# Designing a nanobody against the peptidase ImmA

The target is the Zn-dependent peptidase ImmA (M78 family) from Rhizobiaceae.

Target sequence, possibly a single domain: MLDEWGTIKSGMNLLPVDVAAIITRLGILYREEPMPREQSGYFRKQGSFFEIGVNSLESPQRKRFTAAHELGHYVLHRDMLEEGEHFDRLFGAAAKANPAYPFAPLHEIQANRFAADILMPADRVIQDFRQLEDLAGVAARYGVSRRAMRIRLESLGQLVPLD

Starting nanobody, numbered sequentially along the chain: QVQLVESGGGLVQAGDSLRLACAASGITDIIYYTGWFRQAPGKEREYIARIMRSSGITYYADSVKGRYTISRDNAKNTAYLQMNSLKPEDTANYYCAAFSDFDLFDDELIPDYWGQGTQVTVSS

Backbone model:
Amino acid sequence: MLDEWGTIKSGMNLLPVDVAAIITRLGILYREEPMPREQSGYFRKQGSFFEIGVNSLESPQRKRFTAAHELGHYVLHRDMLEEGEHFDRLFGAAAKANPAYPFAPLHEIQANRFAADILMPADRVIQDFRQLEDLAGVAARYGVSRRAMRIRLESLGQLVPLD
Amino acid sequence: QVQLVESGGGLVQAGDSLRLACAASGITDIIYYTGWFRQAPGKEREYIARIMRSSGITYYADSVKGRYTISRDNAKNTAYLQMNSLKPEDTANYYCAAFSDFDLFDDELIPDYWGQGTQVTVSS
């Protein structure tokens, strides 16, 4: 029998990580639906269950990262939601103006770090980067943007050549 | 929100050194990079350097490599630009910038916050 973290880790064995499968296995409702261009997704409490939505109009890389980010809120912050509350994930200028209600900016940092940890596991990504020496190639293998992979590698102390 | 305030600019002679500081306030934990840009009269804003808040890894534009050093003190939420061997062509308004975009999906590295600038004038 796997606990919550064991379920998440068991889903991290293949690349790109299938976050939707992890979400579903945890008993969280997962939906993809069209949303305004400024909205990447949402995390919601409804009755006895939680729901994660991602904007179906986004790229596979954005949807994967959004799903992982919202899963981070489930794991780390779900007790902060009242019944019927939800949190919309915003992009760009809208995110800077209203970054995440009911969550504080620190909670958003924690959710981003969680997403990075499950999508780009530290030991594996360092090994692959040293072997490939190709940012675009490693980013593609992990199903993330080049920017996300660069930030991850640099946060892990790796020097990434400028393109 | 994040606010950035530059200091340390002034008038110096060619060959002199200056140290600029960029103090960040507000929700500074969201900052991934702090960087420096400059704008000479009649020119476009030019990227100079950046430092990653967490790891301290630095990047420099070729135009200043070897003469400028960026550093940070996370306890003070302050980044520094040490400028050595200054030349008249380094005369510019120097801007601090912060990169804190929560959306990590874009491939462009664009600053989210800017300071007001501090003037550096290097006389020959």

All structures and binding outcomes here are computed; none has been measured.

## 1. Aspartate 29 to glutamate

Replacing aspartate 29 with glutamate in the binder's CDR1 comes out ahead in the prediction. Either side chain only grazes target Ile109. In CDR3, Phe102 takes over contact with target Phe65 from Leu104 and Phe105, and Leu104 loses its backbone hydrogen bond to target Ser145. These exchanges do not clearly explain the gain. The mutant becomes the current lead.

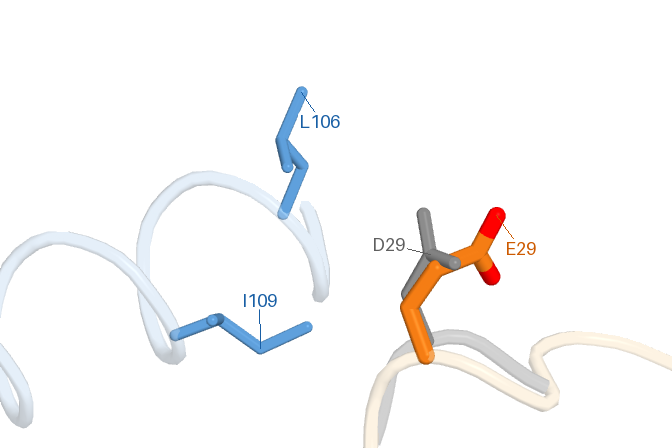
Aspartate 29 to glutamate, with the old side chain gray, the new one orange, and target Leu106 and Ile109 blue. The close-ups each come from a single predicted structure, whose polar contacts are dashed; the discussion ignores those that don't recur across predictions.

## 2. Aspartate 106 to serine

Changing aspartate 106 to serine in CDR3 leaves predicted binding about the same. The aspartate only brushes target Arg146, while the serine hydrogen-bonds through its backbone to target Arg147. Neither side chain appears to contribute much, and the current lead keeps Asp106.

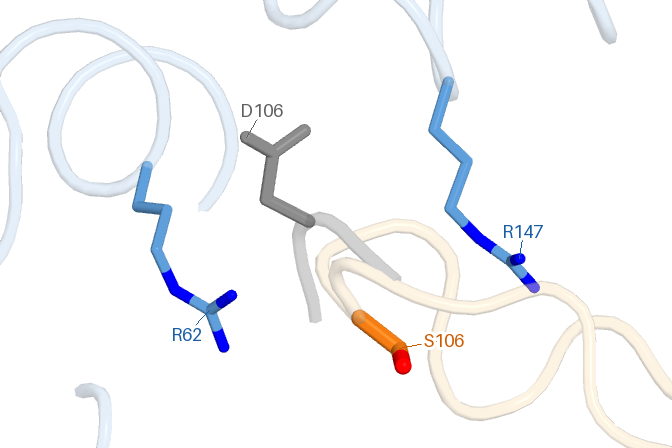
Aspartate 106 to serine near target Arg62 and Arg147, with the old binder overlaid on the new pose.

## 3. Tyrosine 59 to alanine

The CDR2 replacement of tyrosine 59 to alanine comes out about level in the prediction. Tyr59 hydrogen-bonds to target Arg150, Glu154 and the Val160 backbone, and rests against Leu162. Alanine retains only a faint touch on Leu162. Binder Arg50 gains a salt bridge to target Glu154, which may offset the loss. Tyr59 stays.

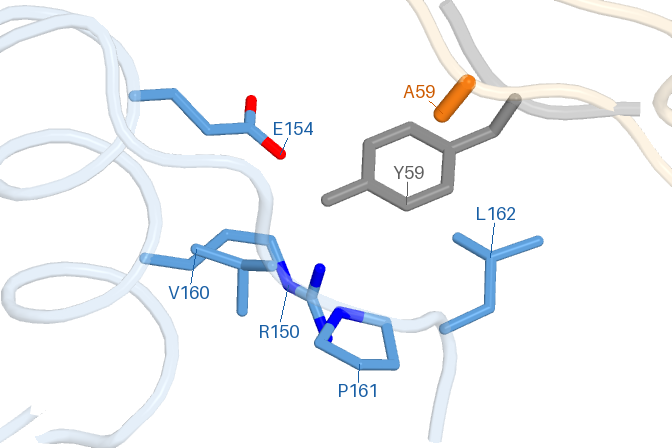
Tyrosine 59 to alanine, with target Arg150, Glu154, Val160 and Leu162.

## 4. Tyrosine 33 to asparagine and aspartate 107 to glutamate

This mutant combines tyrosine 33 to asparagine in CDR1 with aspartate 107 to glutamate in CDR3, and is expected to be a much weaker binder. In the current lead, Tyr33 lies against target Ile151 and hydrogen-bonds to Glu154, whereas binder Asp107 hardly reaches target Arg147. The mutant cannot be placed reliably on the target. Losing the tyrosine is a plausible cause, but the two effects cannot be separated.

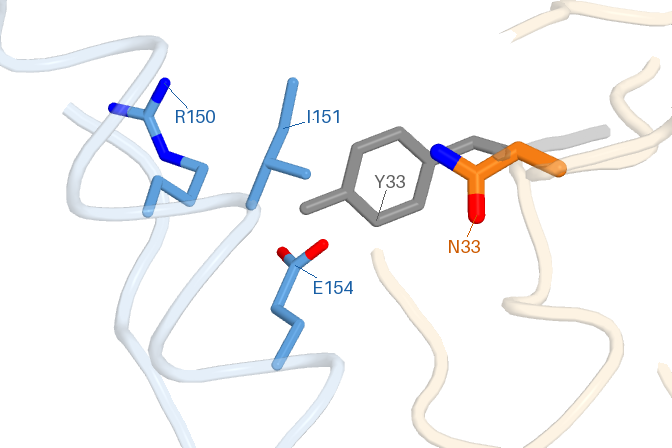
Tyrosine 33 to asparagine beside target Arg150, Ile151 and Glu154.

## 5. Tyrosine 59 to phenylalanine

Taking binder tyrosine 59 to phenylalanine puts the mutant far behind in the prediction. The ring loses the hydroxyl that can hydrogen-bond around target Arg150 and Glu154, and no dependable pose emerges. Since alanine is tolerated, lost bonds alone are not the explanation. A large ring that crowds these charged groups without bonding to them may cost more than an open space.

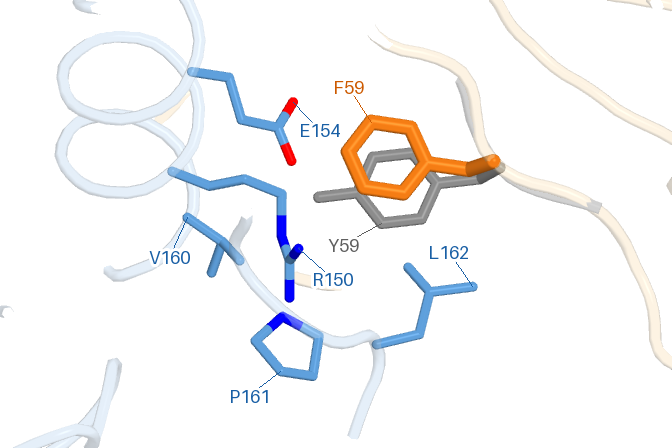
Tyrosine 59 to phenylalanine, overlaid on the earlier pose near target Arg150, Glu154 and Val160.

## 6. Glutamate 29 to leucine

A much weaker binder is expected from changing glutamate 29 to leucine in CDR1. Glu29 only skims target Ile109, and the mutant's placement is uncertain, so contacts do not explain the drop. The position may favor an acidic, water-compatible side chain over a hydrophobic one.

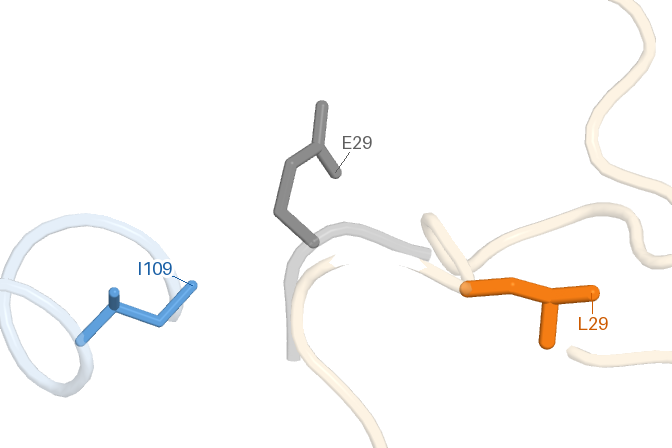
Glutamate 29 to leucine, overlaid on the earlier pose beside target Ile109.

## 7. Isoleucine 57 to lysine

With isoleucine 57 changed to lysine in CDR2, the mutant falls far behind in the prediction. Ile57 sits against target Glu154 and Leu159; the lysine version has no trustworthy pose. Although lysine could in principle pair with the glutamate, this spot seems to need nonpolar packing more than an opposite charge.

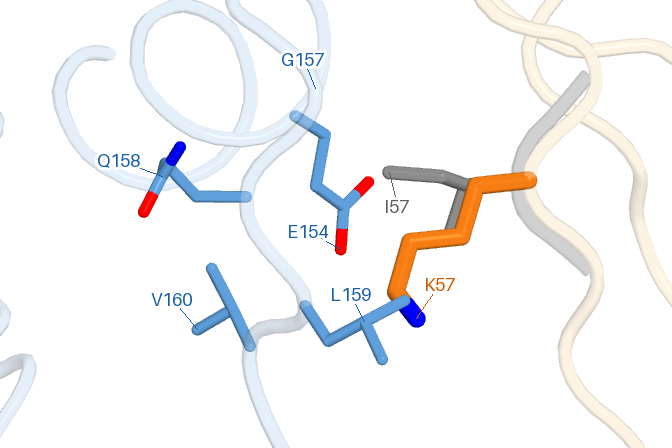
Isoleucine 57 to lysine, overlaid on the earlier pose with target Glu154, Gly157 and Leu159.

## 8. Tyrosine 32 to leucine

The CDR1 mutant tyrosine 32 to leucine is expected to be a stronger binder. Both residues contact target Ile151, but the pose shifts. Binder Ser55 now meets target Ser155, and the backbone of binder Asp101 bonds to target Asn112. Binder Phe102 trades packing with target Phe65 and Asn112 for Pro105. The smaller leucine may let the nanobody settle differently while preserving a hydrophobic contact. Leu32 joins Glu29 in the current lead.

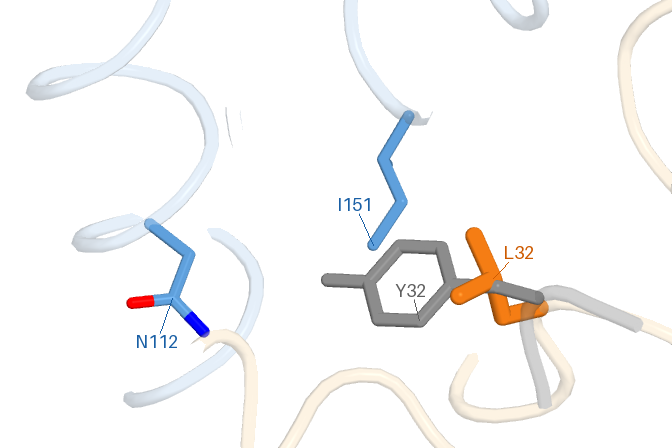
Tyrosine 32 to leucine, with target Asn112 and Ile151.

## 9. Aspartate 106 to proline

Predicted binding is essentially unchanged when binder aspartate 106 goes to proline. Both residues hydrogen-bond to target Arg147 through the backbone, which suggests, as serine does, that the carboxylate is dispensable. The current lead stays as it is.

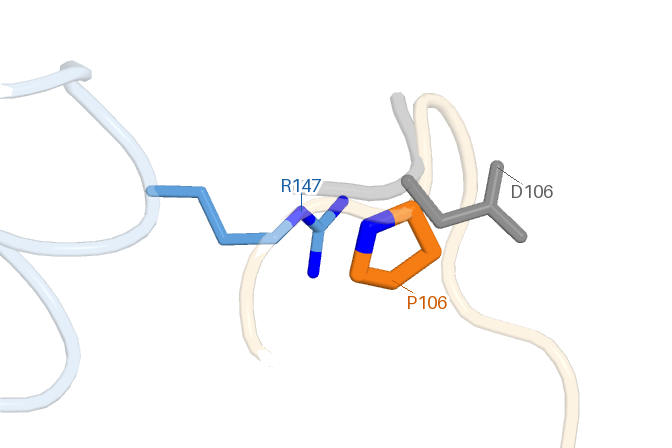
Aspartate 106 to proline next to target Arg147.

## 10. Serine 55 to phenylalanine and aspartate 103 to threonine

Together, serine 55 to phenylalanine in CDR2 and aspartate 103 to threonine in CDR3 come out far behind in the prediction. In the current lead, Ser55 and Asp103 hydrogen-bond to the target backbone at Glu154 and Gly92, respectively. The mutant yields no reliable complex. Phenylalanine lacks serine's hydroxyl and threonine lacks aspartate's carboxylate, so either replacement, or both, could be responsible.

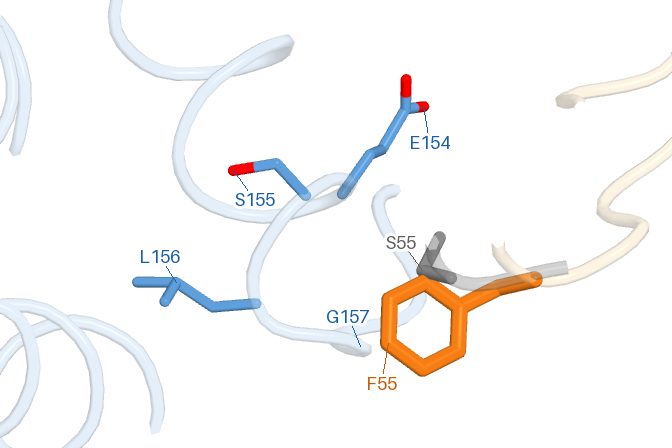
Serine 55 to phenylalanine beside target Glu154, Ser155 and Gly157.

## 11. Isoleucine 30 to leucine and glutamate 108 to lysine

Pairing isoleucine 30 to leucine in CDR1 with glutamate 108 to lysine in CDR3 moves the design ahead in the prediction. Leu30 keeps the contacts with target Pro105 and Ile109 and adds Leu106, covering more of this hydrophobic helix face. Binder residue 108 retains its backbone bond to target Arg147 despite the reversed charge.

Elsewhere, binder Ile27 reaches target Leu106, and binder Asp101 forms a salt bridge with target Arg113. Better packing may contribute, but neither replacement is tested alone. Both enter the current lead.

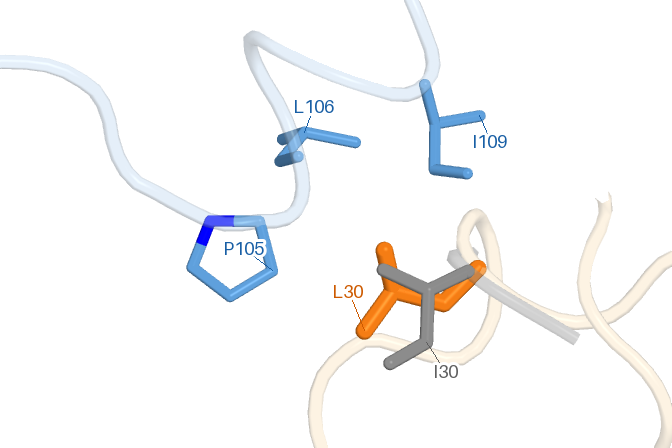
Isoleucine 30 to leucine, with target Pro105, Leu106 and Ile109.

## 12. Isoleucine 110 to threonine

A stronger binder is expected from isoleucine 110 to threonine in CDR3. The isoleucine has no consistent target contact, and threonine only just reaches target Lys96. The benefit may be indirect, through the loop's shape: binder Phe102 gains a backbone bond to target Asn112, while binder Asp103 meets target Phe91 and recovers a bond to the Gly92 backbone that the previous step lost. Thr110 is carried forward.

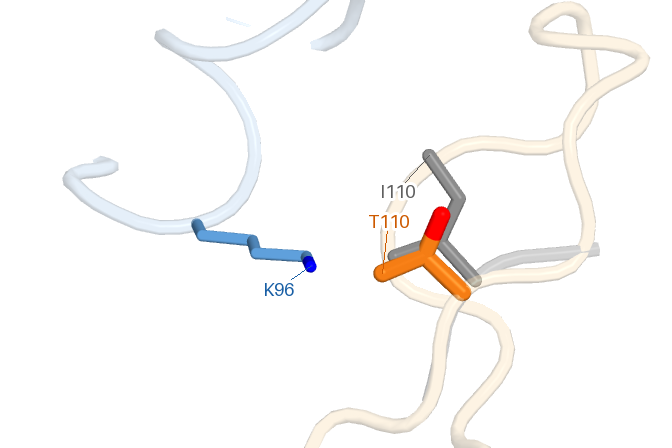
Isoleucine 110 to threonine near target Lys96.

## 13. Leucine 30 to phenylalanine

Changing leucine 30 to phenylalanine in CDR1 leaves the mutant far behind in the prediction. Leucine lies against target Leu106 and Ile109, whereas phenylalanine contacts Pro105 and Ile109. Binder Ile27 also loses target Leu106, and binder Asp101 loses its salt bridge to target Arg113. The ring may be too bulky for close seating on this helix.

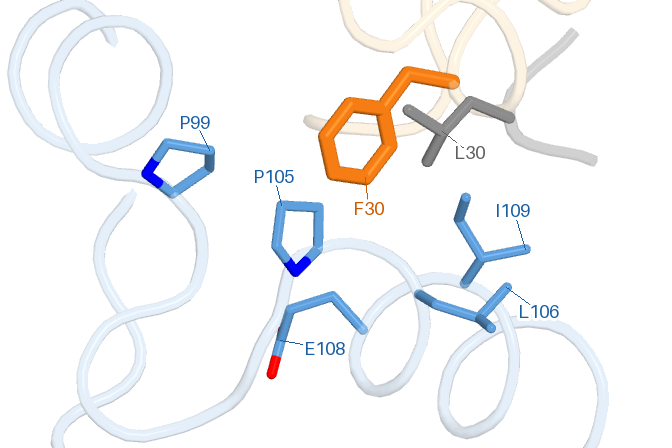
Leucine 30 to phenylalanine among target Pro105, Leu106 and Ile109.

## 14. Aspartate 103 to alanine

The CDR3 mutant aspartate 103 to alanine is expected to bind much more weakly. Asp103 nestles against target Phe91 and Ala95, bonds to the Gly92 backbone, and uses its own backbone to bond to Arg147. Alanine keeps only a glancing contact with Arg147. The short polar side chain probably anchors CDR3 to this target loop, and new contacts elsewhere do not make up for it.

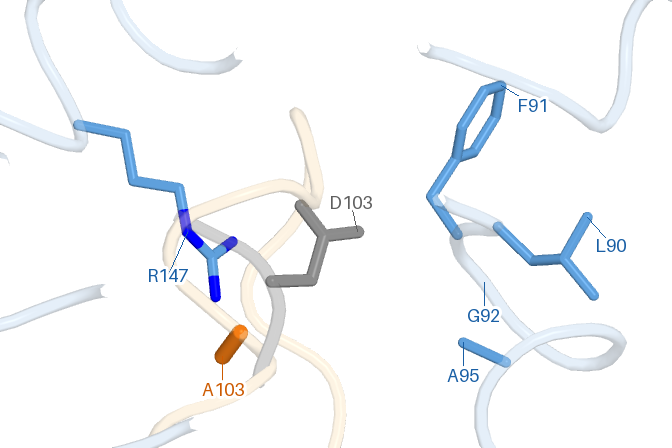
Aspartate 103 to alanine, with target Phe91, Gly92, Ala95 and Arg147.

## 15. Phenylalanine 105 to lysine

The prediction puts phenylalanine 105 to lysine, also in CDR3, far behind the current lead. The ring fits among target Gln61, Arg62, Phe65, Phe91 and Ser145. Lysine still touches Arg62 and Phe91, and adds a salt bridge to target Glu58 and a hydrogen bond to the Arg37 backbone. These polar gains apparently cannot replace a broad ring in a partly aromatic pocket.

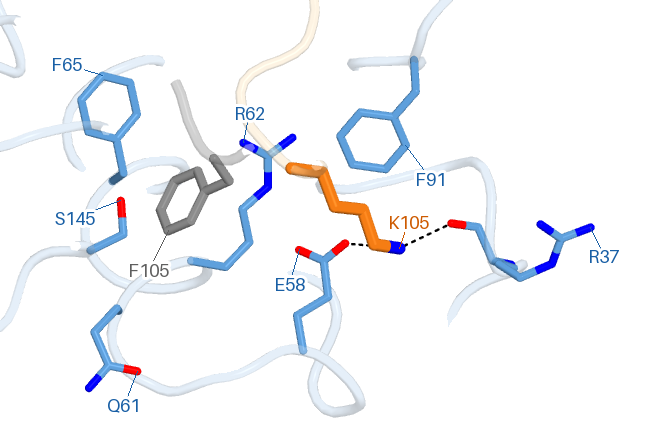
Phenylalanine 105 to lysine, with target Arg37, Glu58, Arg62, Phe65 and Phe91.

## 16. Aspartate 106 to glutamate

Lengthening binder aspartate 106 to glutamate is expected to give a weaker binder. Its backbone bond to target Arg147 survives, but binder Asp101 loses its salt bridge to target Arg113, and binder Phe102 exchanges its backbone bond to target Asn112 for one to Arg89. Because serine and proline are tolerated in earlier leads, the extra length may be what disturbs the loop.

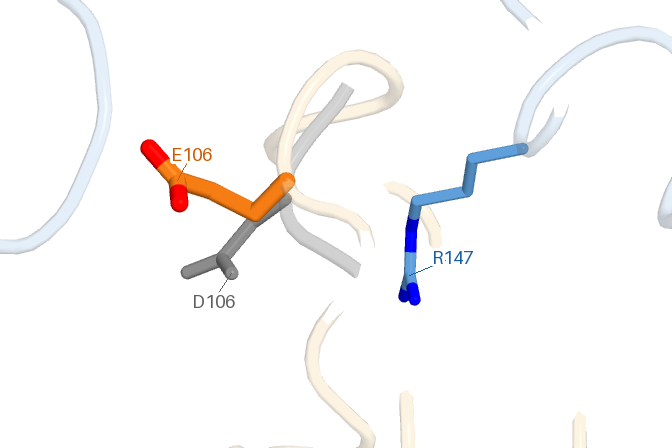
Aspartate 106 to glutamate beside target Arg147.

## 17. Tyrosine 59 to arginine

Binder tyrosine 59 to arginine comes out behind in the prediction. The hydrogen bonds to target Arg150 and Glu154 disappear, and the arginine, while touching Leu162, brings a positive charge close to Arg150. Binder Arg50 pairs with target Glu154, as in the alanine mutant, but here repulsion may outweigh that compensation. Tyr59 is retained.

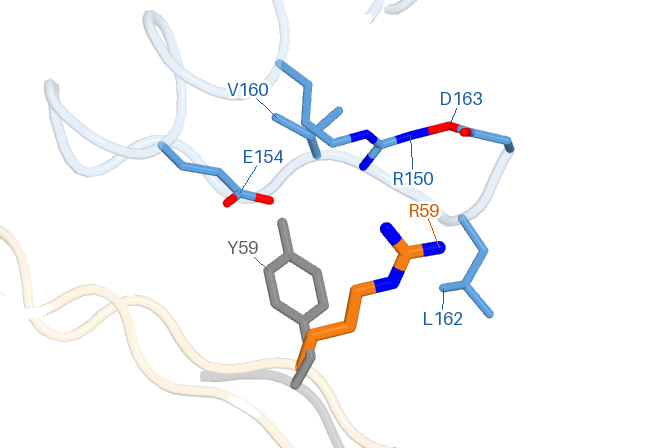
Tyrosine 59 to arginine near target Arg150, Glu154 and Leu162.

## The final design

The best design overall is mutant 12, which is expected to be a much stronger binder than the starting nanobody and has a confidently modelled interface. It carries aspartate 29 to glutamate, isoleucine 30 to leucine, tyrosine 32 to leucine, glutamate 108 to lysine and isoleucine 110 to threonine.

Final sequence: QVQLVESGGGLVQAGDSLRLACAASGITELILYTGWFRQAPGKEREYIARIMRSSGITYYADSVKGRYTISRDNAKNTAYLQMNSLKPEDTANYYCAAFSDFDLFDDKLTPDYWGQGTQVTVSS

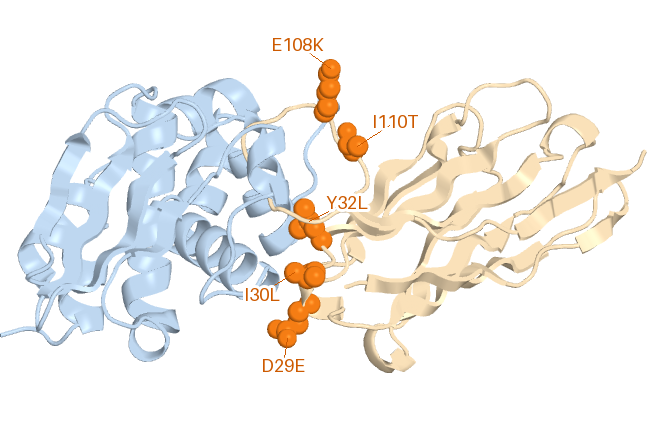
The final complex, with the target pale blue, the binder pale orange and the side chains that differ from the start as orange spheres.

## What ImmA wants from a binder

In CDR3, the predictions favor aspartate at 103, bonded to the target backbone at Gly92, and an aromatic ring at 105, beside target Phe65 and Phe91. Binder Phe102 and Leu104 add packing, while Asp101, Asp107 and Asp112 pair with target Arg113, Arg146 and Lys96, although none of these is tested alone. Threonine is favored over isoleucine at binder position 110, perhaps through loop shape.

In CDR1, they favor glutamate at 29, leucine at 32 against target Ile151, and a medium-sized aliphatic residue at 30 against target Leu106 and Ile109. The benefit of binder Leu30 is seen only together with Lys108. Binder Tyr33, Met52, Ser55, Ile57 and Tyr59 surround target Glu154 with nonpolar surface and hydroxyl groups, though position 59 also accepts alanine. Binder position 106 contacts the target mainly through its backbone and accepts compact residues.

The choices the predictions disfavor in the binder are leucine at 29, phenylalanine at 30 or 59, alanine at 103, glutamate at 106, lysine at 57 or 105, and arginine at 59.